Client: How can a small binder satisfy a site that sets a cluster of arginines beside exposed aromatic and aliphatic side chains? The target is an N-acetyltransferase from Alistipes, possibly just one domain.

Target sequence: MEKPTDTAIRPLHETELPAASALAGRVFAEFEAPEYSPEGIGAFLRFAAPETLAAQHRNGSMQSWGAFRQGTLIGIITLTRRSHLCLLFVEKACHRQGIARALFSALRDHCRTAPDTPRITVNSSPYAVEAYRRLGFRATGGERTVDGIRFTPMEYLFI

Starting minibinder: DEEIVEKGNKLYDELEELLKSGKITKKEAKRIADDTFRKLDEEHPFNYDLIDEGYEKVIKMIDSFPDQ

Structure prediction before any mutation:
Amino acid sequence: MEKPTDTAIRPLHETELPAASALAGRVFAEFEAPEYSPEGIGAFLRFAAPETLAAQHRNGSMQSWGAFRQGTLIGIITLTRRSHLCLLFVEKACHRQGIARALFSALRDHCRTAPDTPRITVNSSPYAVEAYRRLGFRATGGERTVDGIRFTPMEYLFI
Amino acid sequence: DEEIVEKGNKLYDELEELLKSGKITKKEAKRIADDTFRKLDEEHPFNYDLIDEGYEKVIKMIDSFPDQ
Repeated sequence: MEKPTDTAIRPLHETELPAASALAGRVFAEFEAPEYSPEGIGAFLRFAAPETLAAQHRNGSMQSWGAFRQGTLIGIITLTRRSHLCLLFVEKACHRQGIARALFSALRDHCRTAPDTPRITVNSSPYAVEAYRRLGFRATGGERTVDGIRFTPMEYLFI
Repeated sequence: DEEIVEKGNKLYDELEELLKSGKITKKEAKRIADDTFRKLDEEHPFNYDLIDEGYEKVIKMIDSFPDQ
């Protein structure tokens, strides 16, 4: 098991977003896509396309952090400027090593620099609900399906 | 989605009127905008670019008012 100190967490540069998109696509395809309709899968892929992520990064509507191990991107987390968590993915081989928690800690620390931010929200896939609960999120409603996307709305309250 | 645009435009008009009349502060208007657009993120997964367009218009309008 690799030690946490061997993993660097930092904001992503725009030039790293194609790698982030590829990582998201790989992990999504294995763990989340089976719970979505073809329409929902298409919606995710359009949202997570490298060009789409790059545009949102450039205009300031999204900010991403990456987890790096020996220079290789192994995890990502992305926050909208409305404090909505819209991407959290870790390479399968790197699961259960505290990487998701480290990524969330960086995102949470960022949110604390904005004193009017009362919460972080997420639309959790059915697969990820327990992982978000362990990070301190709680469900704000029951599971829903919208446009072929199954999710549970959840929130993290500061303090 | 037409619902996202419609709700964003309605909120813009409502907050602008309340700010002009002095019935709310800029801080209150921003809180209402944040809450409304977060609900849109919940209701319309993966539509974050369209939602952000509406959000940015509302925030810019709020910021155009005097600090009062």

Consultant: It has to balance charge with packing. Every structure and ranking here is computed, with no measured affinity behind it. Each mutant is compared with the parent sequence, the best binder so far.

Client: The binder's D41 forms a salt bridge with target R82, rests on H84 and hydrogen-bonds to N123. What does D41K do?

Consultant: It ranks far lower, and no reliable bound arrangement emerges. Lysine probably brings repulsion where aspartate offsets the arginine's charge.

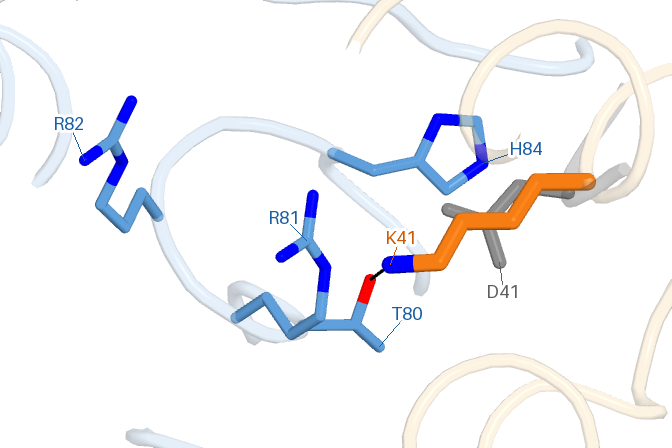
D41K beside target R81, R82 and H84, with the old side chain gray, the new one orange and target residues blue. The close-ups each come from a single predicted structure, whose polar contacts are dashed; the description keeps to bonds found in a majority of the models.

Client: What about P45Y? This loop proline lies against the target's V146, I149 and F151.

Consultant: The mutant ranks far lower. Tyrosine keeps I149 and hydrogen-bonds to the target backbone at N123, but leaves V146 and F151. Proline's compact, rigid ring may suit this patch better.

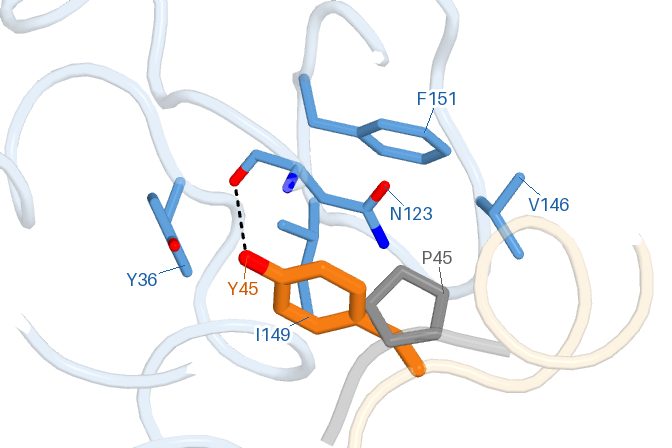
P45Y with target N123, V146, I149 and F151.

Client: Take E42D+F46A+Y55W. E42 contacts target N123 and P153, F46 nestles among Y36, A43, F44, F47 and I149, and Y55 leans on R81 and R82.

Consultant: Together they rank far lower. The binder shifts, with D42 and A46 only grazing the target, while W55 adds target S61. Emptying the aromatic pocket is a plausible cause, though not an isolated one.

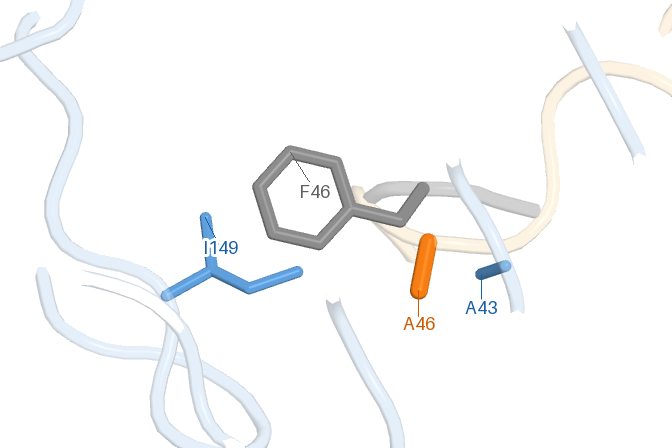
F46A near target A43 and I149, with the old binder laid onto the new pose.

Client: And I51L, where the third helix touches target R82?

Consultant: This ranks higher and becomes the parent sequence. Leucine merely brushes target R81, while the salt bridge to R82 passes from binder D41 to D34. Any benefit is probably indirect.

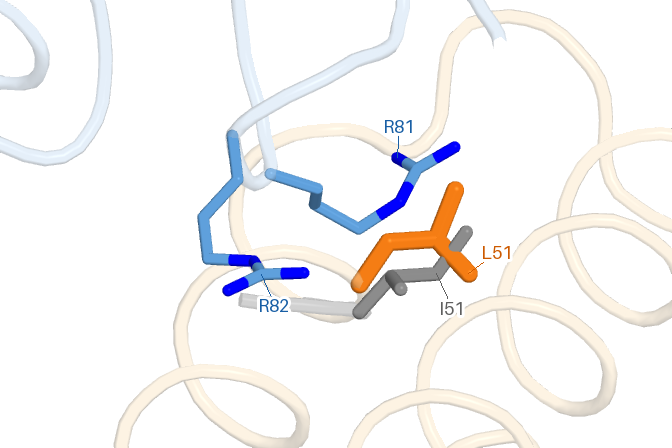
I51L beside target R81 and R82.

Client: How does E42W+P45F+F46L fare? E42 now pairs with target R144 and touches F151 and P153, P45 covers V146 and I149, and F46 fills its pocket.

Consultant: It ranks far lower. F45 adds target F151, but W42 retains only P153, and L46 only A43 and I149. Extra hydrophobic bulk apparently cannot replace the lost salt bridge and aromatic contacts.

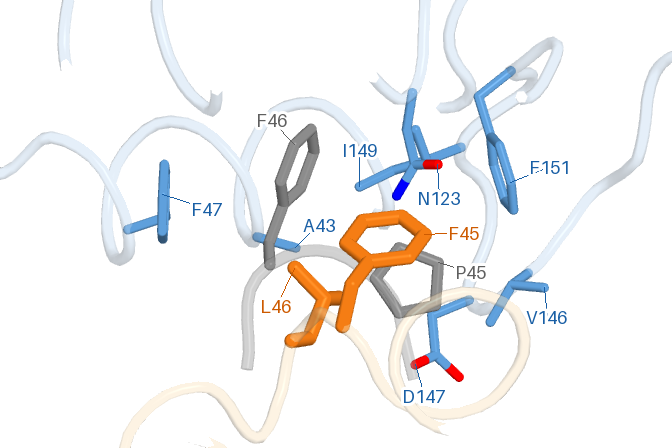
F46L+P45F near target A43, F47, V146, I149 and F151.

Client: Consider R31N+D52N. R31 has no steady partner, while D52 hydrogen-bonds to target Q56 and T80, touches S61 and pairs with R81.

Consultant: The pair ranks higher, and both substitutions carry forward. N52 keeps those partners, now holding R81 by a hydrogen bond, and N31 skims target R82 and the D116 loop. Removing positive charge near R82 may help, but neither substitution appears alone.

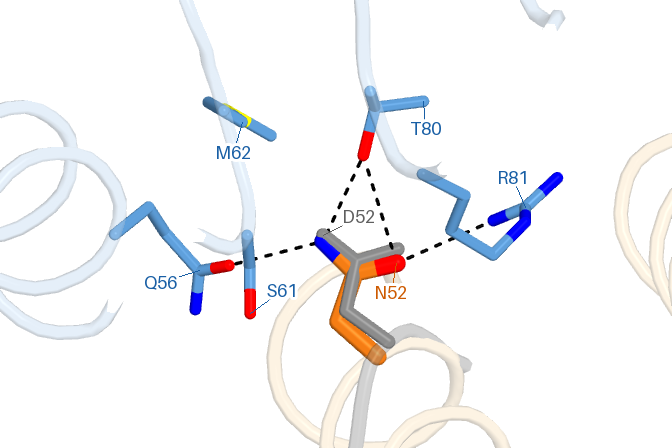
D52N among target Q56, S61, T80 and R81.

Client: What happens with E6K+E14K+K27A? The glutamates, on the first helix, have no lasting target contact, and K27 pairs with target D116.

Consultant: It ranks level with the parent sequence, which stays. The new lysines find no partner and A27 still touches D116, so that salt bridge looks dispensable.

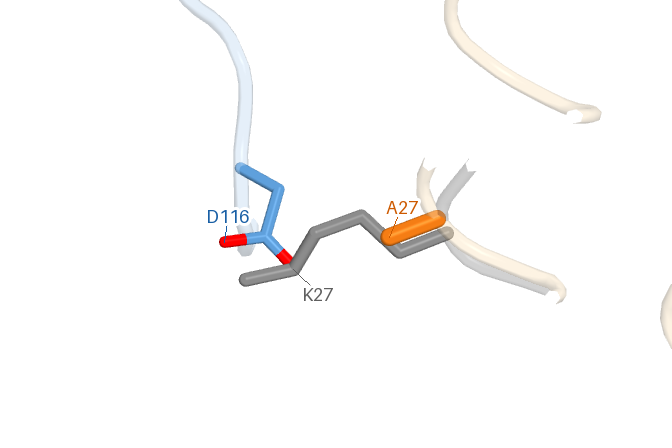
K27A beside target D116.

Client: And K30H+D34E+N52F? K30 and D34 both lie against target R82, D34 with a salt bridge, and N52 bonds to Q56, T80 and R81.

Consultant: That combination ranks lower. H30 hydrogen-bonds to R82, E34 touches it without the bridge, and F52 rests on target G60 and S61. Phenylalanine cannot supply asparagine's hydrogen bonds, which may explain part of the drop.

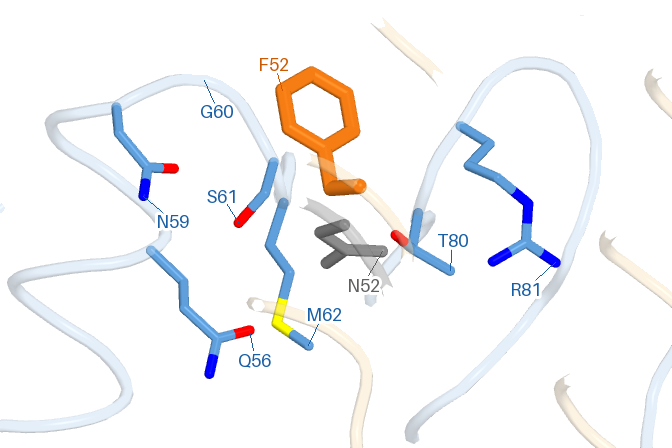
N52F among target Q56, G60, S61, T80 and R81.

Client: Suppose we take N31D+E42L+P45G. N31 skims the target's D116 loop, E42 pairs with R144, and P45 covers V146 and I149.

Consultant: The ranking is far lower. D31 remains marginal, L42 meets target N123, F151 and P153 without the salt bridge, and G45 hardly reaches I149. Lost charge pairing and a looser binder loop could both contribute.

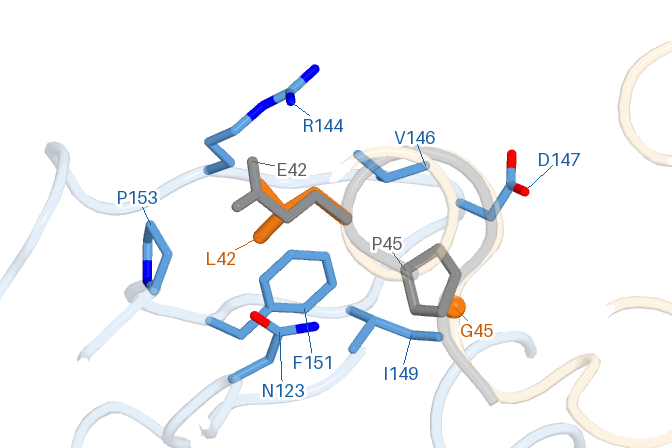
E42L+P45G near target R144, V146, I149, F151 and P153.

Client: What of N31H+F46W, changing that lightly engaged asparagine and the phenylalanine in the target's aromatic pocket?

Consultant: This mutant ranks lower. H31 settles on target P118 and W46 keeps all the pocket partners, so the contacts do not explain the decline.

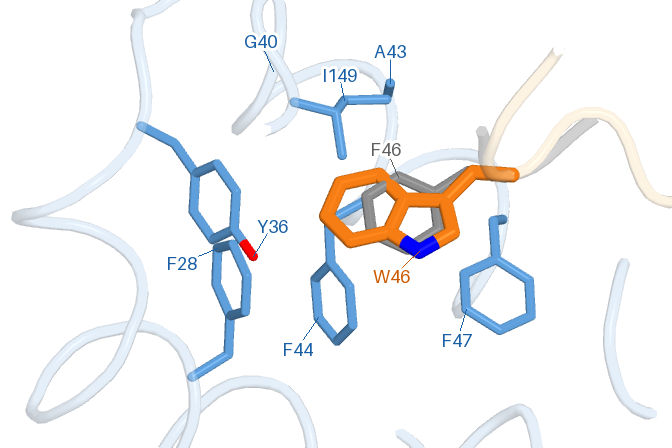
F46W among target Y36, A43, F44, F47 and I149.

Client: D34 lies against target R82 and pairs with its charge. What does D34A do?

Consultant: It ranks lower. Alanine has no steady contact, the binder shifts, and its D41 takes over R82. The side chain may be too small to hold this spot.

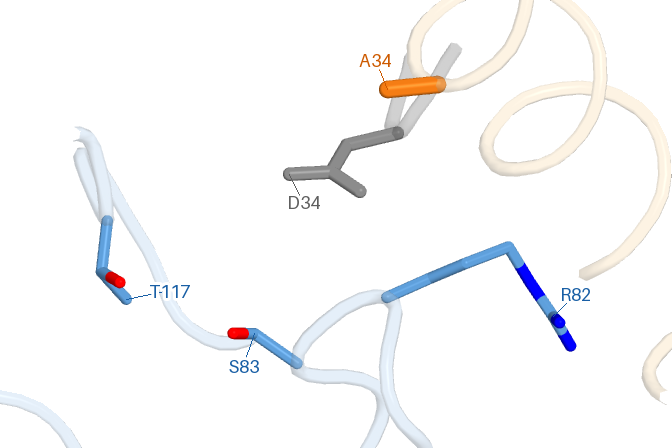
D34A near target R82, S83 and T117.

Client: How about F37Y+Y55Q? F37 rests on target R81, and Y55 on R81 and R82.

Consultant: These rank far lower. Y37 scarcely meets R81, while Q55 hydrogen-bonds to it but leaves R82. Rings lying against the arginines may matter, though the two effects cannot be separated.

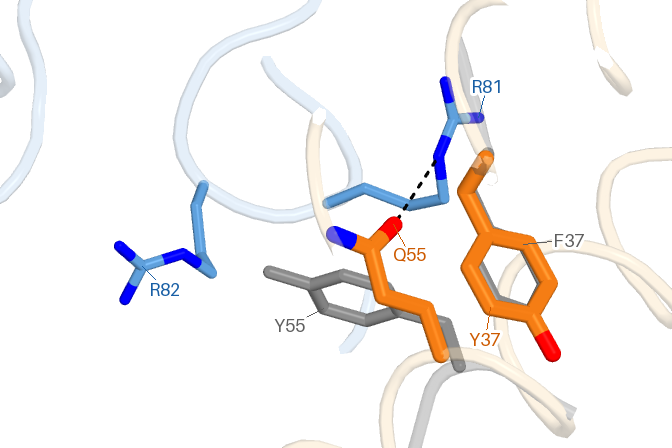
Y55Q+F37Y beside target R81 and R82.

Client: Back at the aspartate paired with target R82, what about D34V?

Consultant: Its rank is essentially unchanged, so the parent sequence stands. Valine lightly touches target R81, R82 and S83. The salt bridge seems optional, perhaps because a branched side chain fills enough space.

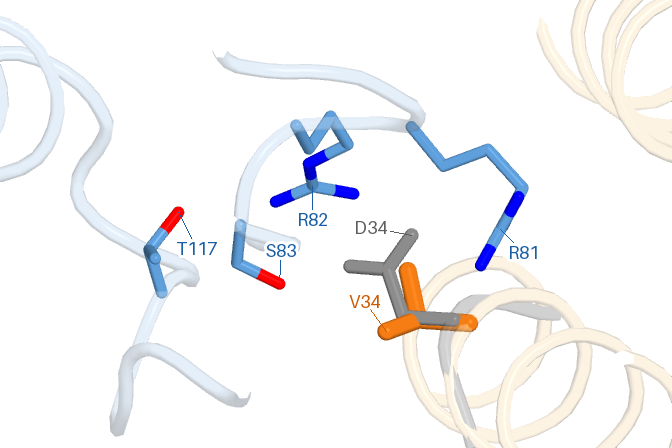
D34V near target R81, R82 and S83.

Client: The binder's R38 rests on target T121. How does R38Q compare?

Consultant: It ranks about even and is not kept. Glutamine hydrogen-bonds to target H84, T121 and N123, but binder N52 loses its bond to R81, possibly offsetting the gain.

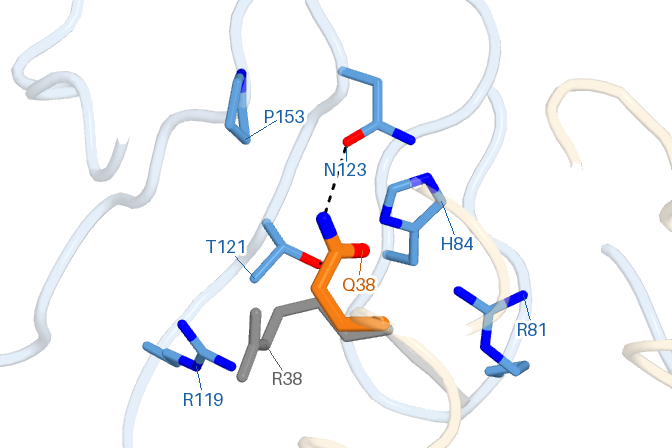
R38Q among target H84, T121 and N123.

Client: And D34G, at that same partner of target R82?

Consultant: Glycine ranks lower. It makes no steady contact, and binder D41 again takes R82. With alanine and valine, this suggests that some bulk matters here more than charge. Glycine may also weaken the helix.

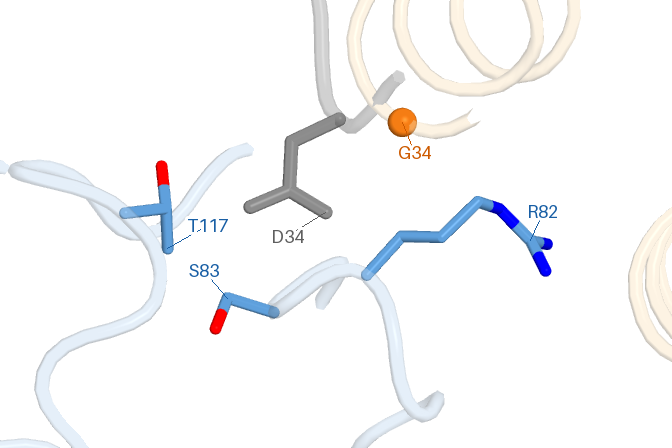
D34G near target R82, S83 and T117.

Client: Consider R38D+D49T+L51I. R38 touches target T121, while D49 only brushes Q56, and L51 R81.

Consultant: This set ranks higher and becomes the parent sequence. D38 forms a salt bridge with target R81 and hydrogen-bonds to T121, while binder Y48 gains a bond to H84. T49 and the restored I51 barely engage. An acid among arginines is an appealing explanation, but the credit belongs to the set.

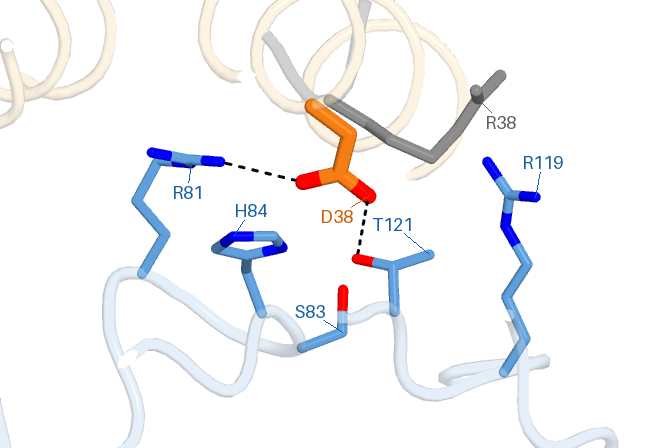
R38D among target R81, H84, R119 and T121.

Client: What about E42K+I51F? E42 pairs with target R144 and lies on F151 and P153, while I51 grazes R81.

Consultant: It ranks far lower. K42 gives up those partners for target T121, and F51 remains peripheral. Repulsion from R144 is a likely contributor.

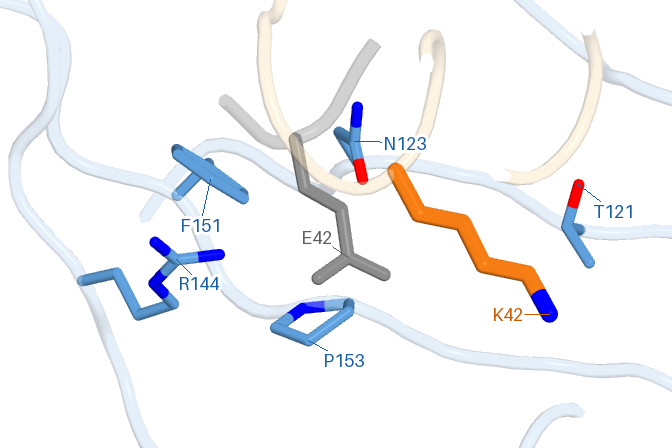
E42K near target T121, R144, F151 and P153.

Client: Which design is best overall?

Consultant: The one carrying R31N+R38D+D49T+D52N, with position 51 back at isoleucine. It ranks far higher than the start, and its predicted interface is confident.

Final sequence: DEEIVEKGNKLYDELEELLKSGKITKKEAKNIADDTFDKLDEEHPFNYTLINEGYEKVIKMIDSFPDQ

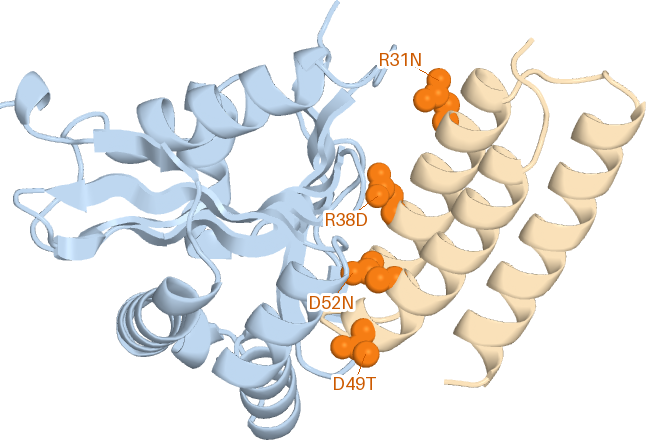
The final complex, with the target pale blue, the binder pale orange and side chains that differ from the start as orange spheres.

Client: So what does this target want from a binder?

Consultant: The predictions favor acids facing its arginines: binder D38 and D41 at target R81, D35 at R119, and E42 at R144. Position 34, beside target R82, takes aspartate or valine, and a neutral amide at 52 suits target Q56, T80 and R81.

For packing, they favor compact P45 on target V146 and I149, F46 in the aromatic pocket, and binder F37 and Y55 against target R81. Binder Y48 lies on target F47, M62, H84 and C86, though no mutant tests it.

They disfavor lysine at binder position 41, tyrosine at 45, and alanine or glycine at 34. Every mutant replacing E42 or F46 also ranks lower, but always alongside other substitutions, so the case for keeping those two is less direct.